# Designing a Minibinder for an Isochorismatase-Family Surface

A surface that is greasy and positively charged at once asks two things of a binder. Here a helix presents a broad tryptophan with basic side chains close by, while neighbouring loops and strands offer polar groups and exposed backbone. A binder must cover the ring, answer the charge and still meet the polar edge.

The target is an isochorismatase family protein from Paenibacillus, possibly one domain of it. The binder is a 75-residue minibinder.

Target sequence: MTVAMLIIDMQVGFIGDEKRKDDVRVASEYINYSANLLRRSGHIVVHVQDEDVEGGRESSNYEIVPSIERASGDLYVNKKWSNSFWNTELESMLKERGVRYVIVSGFAAEHCVLFTYNGASERGFSPAVLQRGVIGEREGSAETLQRDRAVISHNVIGWLTEKR

Starting binder sequence: GKIMRFVVAKGFKRKDLDIAKEVVDKVKEYFKDMELVEVKLVRYEDESGKDVWYAIEVYVDENSPDFEAIKESMQ

This is the structural model for those sequences.
Amino acid sequence: MTVAMLIIDMQVGFIGDEKRKDDVRVASEYINYSANLLRRSGHIVVHVQDEDVEGGRESSNYEIVPSIERASGDLYVNKKWSNSFWNTELESMLKERGVRYVIVSGFAAEHCVLFTYNGASERGFSPAVLQRGVIGEREGSAETLQRDRAVISHNVIGWLTEKR
Amino acid sequence: GKIMRFVVAKGFKRKDLDIAKEVVDKVKEYFKDMELVEVKLVRYEDESGKDVWYAIEVYVDENSPDFEAIKESMQ
Repeated sequence: MTVAMLIIDMQVGFIGDEKRKDDVRVASEYINYSANLLRRSGHIVVHVQDEDVEGGRESSNYEIVPSIERASGDLYVNKKWSNSFWNTELESMLKERGVRYVIVSGFAAEHCVLFTYNGASERGFSPAVLQRGVIGEREGSAETLQRDRAVISHNVIGWLTEKR
Repeated sequence: GKIMRFVVAKGFKRKDLDIAKEVVDKVKEYFKDMELVEVKLVRYEDESGKDVWYAIEVYVDENSPDFEAIKESMQ
């Protein structure tokens, strides 16, 4: 079983402000831990960046926040809409690699993360939310997403990727 | 002994059951040599029986030699 983790919209223009710094730190810890486990086991890590930031793709607002670790084997997708699959190469990118299980993470729980979760489901993938790896735009939204949708913990990812 | 229950993944739907079973098998393999530990795929439904979901749960007897290590890892 090949797994892909999507790290959605962890970009300076969306979450780089001071009032979100604690939420970003916590989510980044869960995201980084899980992504590293997946990379080491030959699974797929995809960074999704939305160009609808102030100043567009050429702005520093488009850049992924420093707290998110990146590796040379990671994949990158640009999107214009909330659903990361809509009019992007994401679906073909994942299917070419035999991906069946898609773990979603990042920002915002009630928007791009949820829409991408549903987009994955509608395209035949089995989606799950990374527990504590999502940030809501509105208070309570991350909790609501994790209450209402399939959720996987970093513990399970560790066990899933355990070689022996 | 008293048994602690840990929900480690949840919300799988019927269409996701094949994936959920593959994940459960990997979790069972991880715990296979630990005594008094059970891994279950548990079916839930709402009152109407129309909304069904599954969770992966780890059950650990407090008399397990691995109990404290497992409990600590679950936070």

Structures and outcomes alike are computed, not measured: each design is judged by its modelled complex and how favorable the interface in it looks.

In the starting model, the binder's V27, Y30, F31 and V58 lie against the target's W159. Its E22 forms a salt bridge with the target's R100, and strand 1, from V8 to F12, runs beside the target's A150–S153 segment. Each design below is compared with the current lead, the best design so far.

## Design 1: M34E

This swap sits in the loop after the binder's first helix. As a result of M34E, predicted affinity toward the target is gained, and E34 is carried forward. M34 has no lasting contact with the target, whereas E34 lies against the target's R164 and forms a salt bridge with it. The binder's D66 also pairs with R164 in the new model. The likely reason is charge: an acid suits an arginine better than a neutral methionine does.

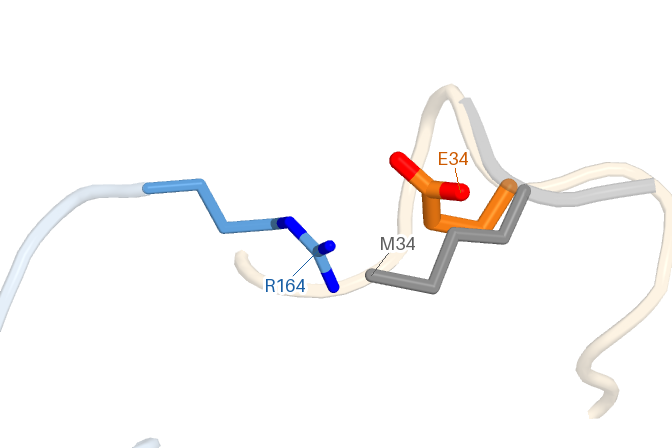
Close-up of M34E, with the old side chain in gray, the new one in orange and the target's R164 in blue. Only one of the repeated predictions is pictured each time, with dashes for its possible hydrogen bonds; the discussion ignores those that don't recur across predictions.

## Design 2: A69S

Residue 69 is on the binder's second helix, where its backbone hydrogen-bonds to the target's N155. When A69S is applied, predicted contact with the target should weaken, so the current lead keeps A69. S69 only grazes N155, and the whole binder shifts. G11 takes over the backbone hydrogen bonds to the target's S153 that V8 makes in the lead. The added hydroxyl may disturb a snug spot, though the contacts do not prove it.

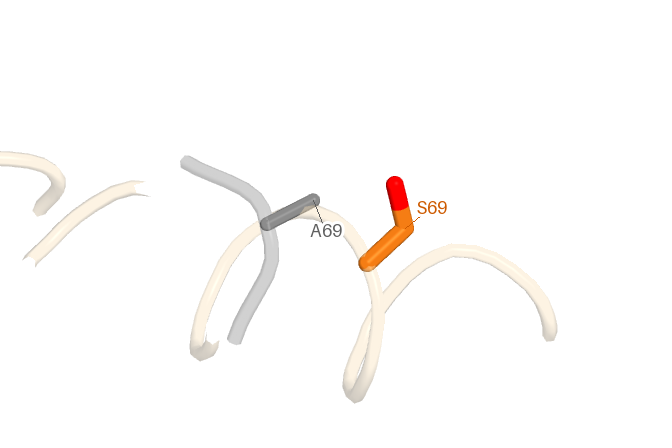
Close-up of A69S, with no target residue near enough to be drawn.

## Design 3: Y30V

Y30 is on the binder's first helix, against the target's W159, K163 and R164. There is reason to expect that Y30V makes binding to the target weaker, and the lead is unchanged. V30 still reaches W159 and R164 but loses K163, and the nearby V23 loses its contact with the target's M1. A plausible reason is size: valine is much smaller than tyrosine and covers less of this surface.

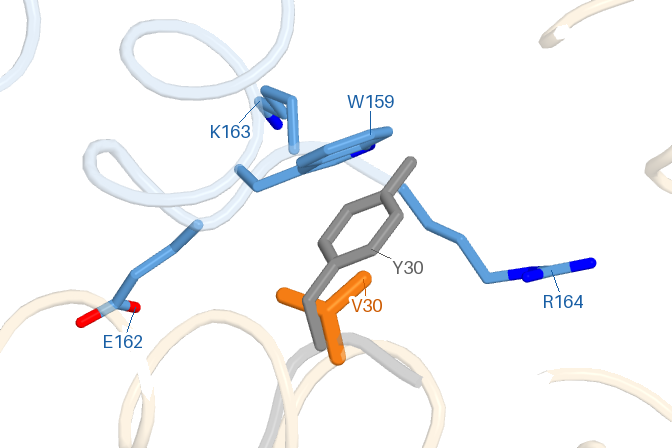
Close-up of Y30V with the target's W159, E162, K163 and R164.

## Design 4: E34K

This swap returns to the loop position and reverses its charge. Taken alone, the E34K variant may well bind the target less tightly than the current lead, by prediction, so E34 stays. The salt bridge with the target's R164 disappears, and K34 finds no lasting contact. Two positive side chains would be expected to repel. Elsewhere, the binder's D18 replaces E22 as the partner of the target's R100, which does not rescue the design.

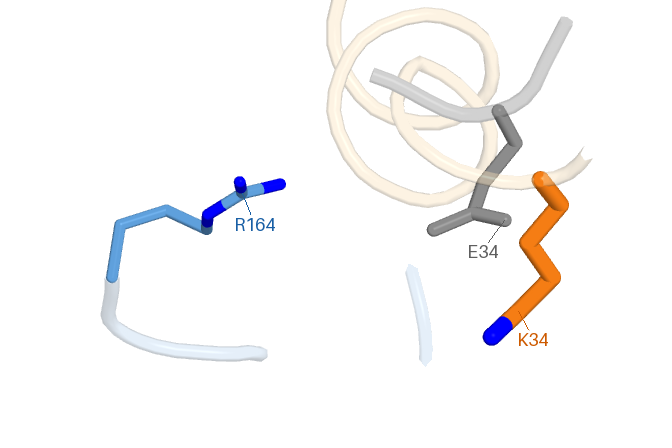
Close-up of E34K with the target's R164.

## Design 5: V27L/I70L

These two swaps reshape aliphatic side chains on the binder's two helices, both facing the target's W159. Due to V27L/I70L, the predicted interaction is undermined, and neither swap is kept. Yet L27 and L70 both still touch W159, and K26 and M74 even gain contacts, with the target's M1 and N155. Only D16's contact with the target's S126 is lost. The contacts do not explain the result, and the pair cannot be separated.

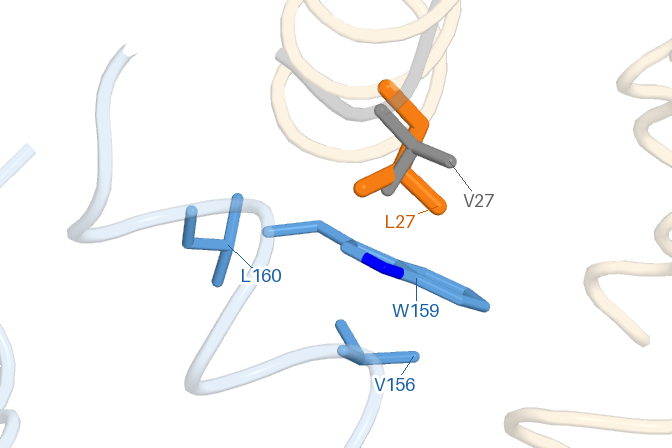
Close-up of V27L with the target's V156, W159 and L160.

## Design 6: E22N/D66E

E22, on the first helix, pairs with the target's R100; D66, on the second, pairs with R164. As a result of E22N/D66E, predicted affinity toward the target is neither gained nor lost, and the lead stands. N22 gives up the salt bridge and merely brushes M1, while E66 keeps its bridge to R164. The binder's D18 now pairs with R100, which may compensate for the missing acid at position 22.

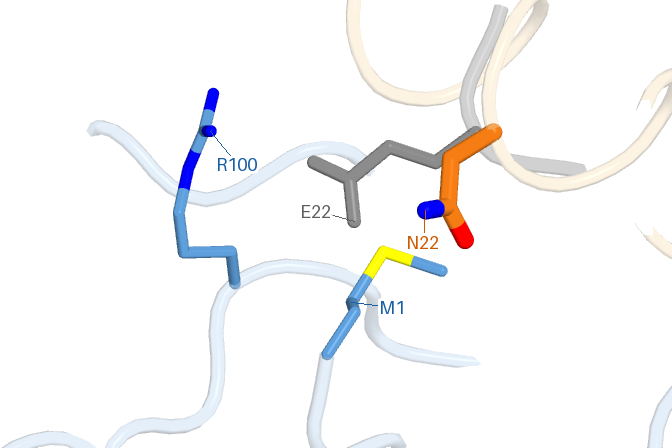
Close-up of E22N with the target's M1 and R100.

## Design 7: M74F/Q75R

Both swaps fall in the binder's C-terminal loop, where M74 touches the target's V151 and Q75 lies at the edge of Q131 and R132. When M74F/Q75R is applied, predicted contact with the target should weaken; the lead keeps M74 and Q75. F74 reaches the target's N155 and W159, but R75 has no lasting contact and the binder shifts its pose. New aromatic contact is evidently not enough here, and which swap does the harm remains open.

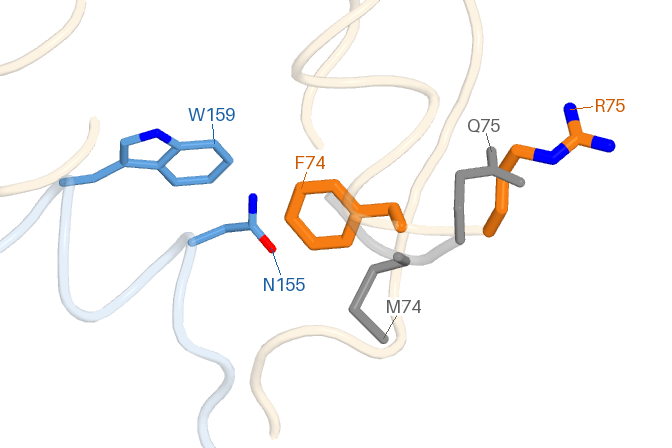
Close-up of M74F/Q75R, with the old binder laid onto the new pose, and the target's N155 and W159.

## Design 8: F31T

F31 lies on the first helix against the target's W159 and R164. There is reason to expect that F31T makes binding to the target far weaker, so F31 remains. T31 has no lasting contact with the target, and D16, I19 and V23 each lose a contact as well. The probable cause is the loss of a large aromatic ring, which a small polar threonine cannot replace beside a tryptophan.

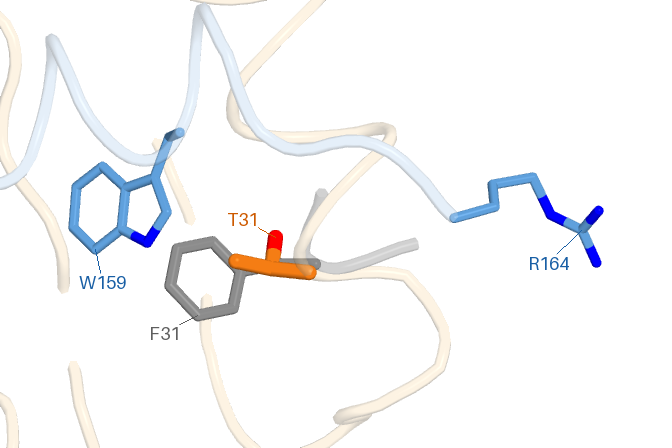
Close-up of F31T with the target's W159 and R164.

## Design 9: A9G

A9 is on the binder's first strand, against the target's I152. Taken alone, the A9G variant may well bind the target about as tightly as the current lead, by prediction, and the lead is left as it is. G9 only skims V151 and I152. F12 gains a contact with the target's A150 and K26 one with M1, while D16 and I19 lose one each. Alanine's methyl group is small, so its removal probably costs little.

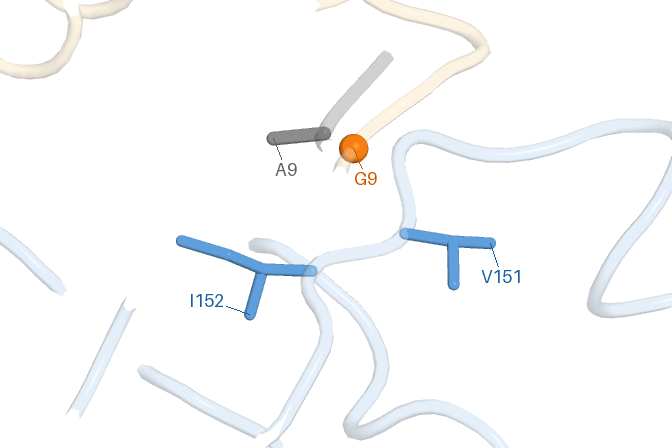
Close-up of A9G with the target's V151 and I152.

## Design 10: V8I/F31N

One swap enlarges a strand residue beside the target's V156 and W159; the other puts an amide at position 31. Due to V8I/F31N, the predicted interaction is severely undermined, and both are dropped. I8 keeps V156 and W159 but loses V8's backbone hydrogen bonds to S153. N31 hydrogen-bonds to R164 but no longer covers W159. The size of the loss resembles that of F31T, which points to position 31, though V8I may contribute.

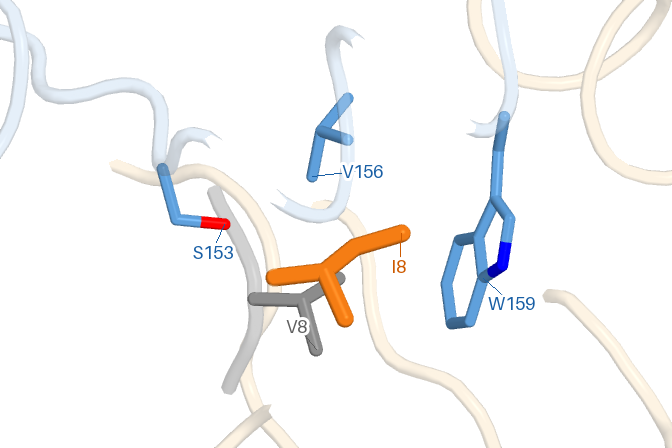
Close-up of V8I with the target's S153, V156 and W159.

## Design 11: V27I

Here V27, on the first helix, becomes a slightly larger branched residue. As a result of V27I, predicted affinity toward the target is neither gained nor lost, and the lead retains V27. I27 still lies against the target's W159 and adds V156. The two side chains are close in size and equally greasy, which probably explains the small effect.

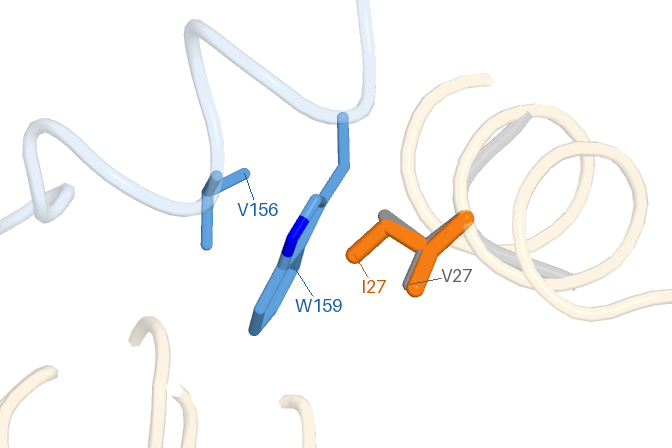
Close-up of V27I with the target's V156 and W159.

## Design 12: V27I/M74D

V27I returns, now joined by an acid in the C-terminal loop. When V27I/M74D is applied, predicted contact with the target should strengthen, and both swaps are carried forward. I27 stays on W159, while D74 gives up V151 and only brushes Q131. Nearby, E72 gains a hydrogen bond to the target's N155 and S73 one to S153, even as V8 loses its backbone bonds to S153. Since V27I alone changes little, M74D appears to matter, alone or in combination, but the contacts do not show how.

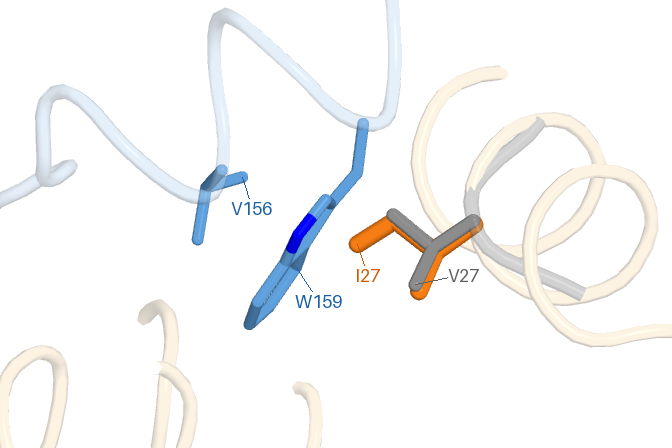
Close-up of V27I with the target's V156 and W159.

## Design 13: E34L

This swap keeps some bulk at position 34 but removes the charge. There is reason to expect that E34L makes binding to the target weaker, so the lead keeps E34. L34 still lies against the target's R164, but the salt bridge is gone. Contact without charge seems a poor substitute, in line with the earlier result for lysine.

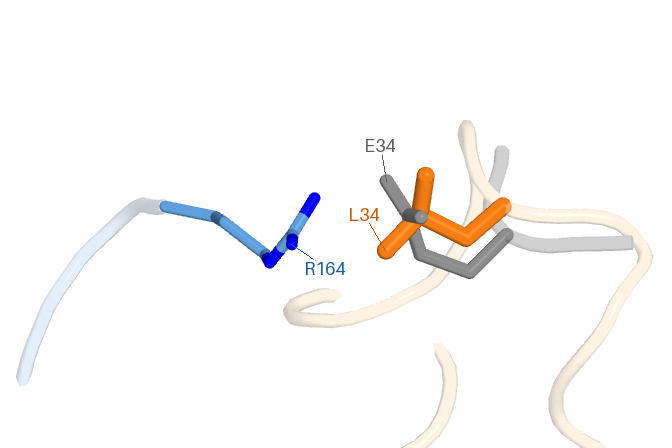
Close-up of E34L with the target's R164.

## Design 14: E72R

E72 is on the second helix and, in the current lead, hydrogen-bonds to the target's N155. Taken alone, the E72R variant may well bind the target less tightly than the current lead, by prediction, and E72 stays. R72 has no lasting contact, the pose shifts, and K10 loses its hydrogen bonds to the backbone of Q146 and R147. Losing the N155 bond may be part of the cause; the wider shift prevents a firmer reading.

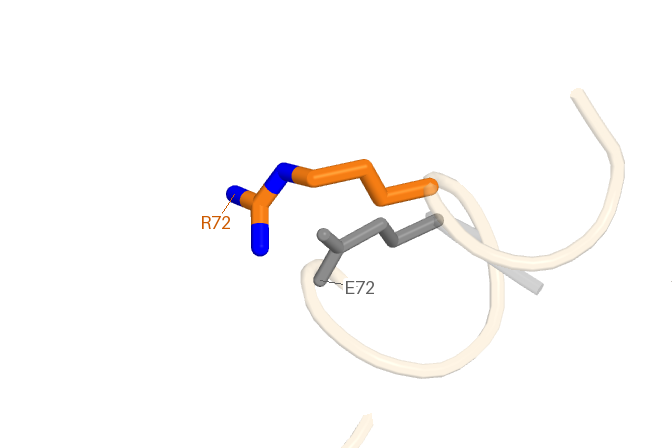
Close-up of E72R, with the old binder laid onto the new pose and no target residue near enough to be drawn.

## Design 15: F31I

Position 31 now receives a greasy side chain without a ring. Due to F31I, the predicted interaction is severely undermined, and F31 is retained. I31 makes no lasting contact with the target's W159 or R164, V8 also loses W159, and K15 loses S121. Greasiness alone does not seem to suffice; the larger, aromatic phenylalanine probably suits the tryptophan better.

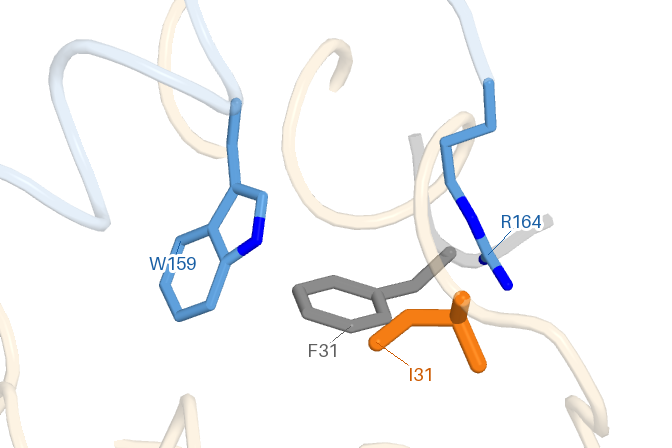
Close-up of F31I with the target's W159 and R164.

## Design 16: G11T/A69N

One swap adds a side chain on the first strand, and the other puts an amide on the second helix. As a result of G11T/A69N, predicted affinity toward the target is lost, and the lead stands. T11 gains contact with the target's A150, and residue 69 keeps its backbone hydrogen bond to N155. However, K10 loses its bonds to the backbone of Q146 and R147 and its contact with V151. That loss may explain the result, but neither swap can be blamed separately.

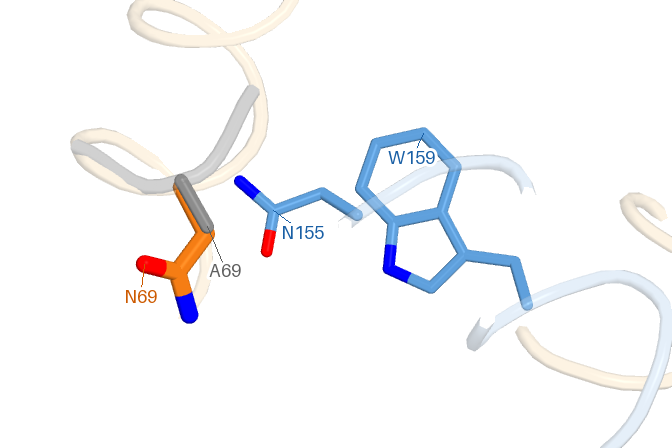
Close-up of A69N with the target's N155 and W159.

## The Final Design

The overall best is the twelfth design, which carries M34E, V27I and M74D. It is predicted to be far better than the start, with a confidently modelled interface; whether it binds in reality is unknown.

Final binder sequence: GKIMRFVVAKGFKRKDLDIAKEVVDKIKEYFKDEELVEVKLVRYEDESGKDVWYAIEVYVDENSPDFEAIKESDQ

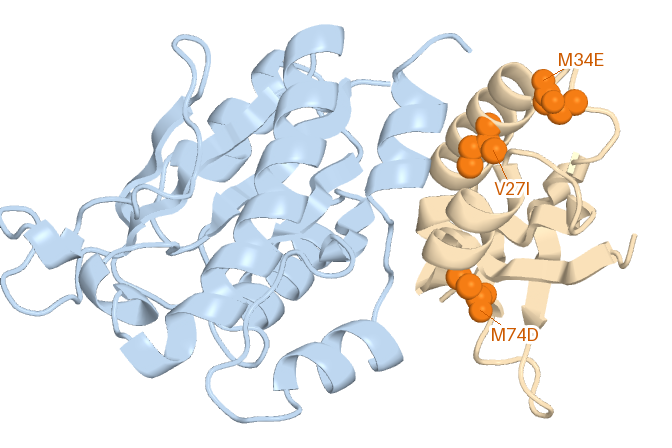
The whole final complex, with the target in pale blue, the binder in pale orange and the side chains that differ from the start as orange spheres.

## What This Target Wants from a Binder

The predictions favor an aromatic anchor over the target's W159. F31 is the clearest case: threonine and isoleucine each bring a large predicted loss, and so does asparagine, though alongside V8I. Y30 also merits its bulk, since valine does worse.

Next comes negative charge facing R164. At position 34, glutamate outranks methionine, lysine and leucine, so both a basic and a merely greasy side chain are best avoided there. Acids facing R100 look more interchangeable, as D18 can stand in for E22.

On the second helix, the predictions favor keeping A69 small and E72 acidic. Serine at 69 does worse, as does asparagine when paired with G11T, and arginine at 72 costs the N155 contact. Position 27 accepts valine or isoleucine; leucine there is doubtful, having been tried only with I70L. Aspartate at 74 is favored together with I27, while phenylalanine there fares poorly alongside Q75R.

Contacts alone are an imperfect guide: some designs keep or gain them and still fall behind. The safest course is to preserve the aromatic cover and the acid at 34, and to vary tolerant positions such as A9 first.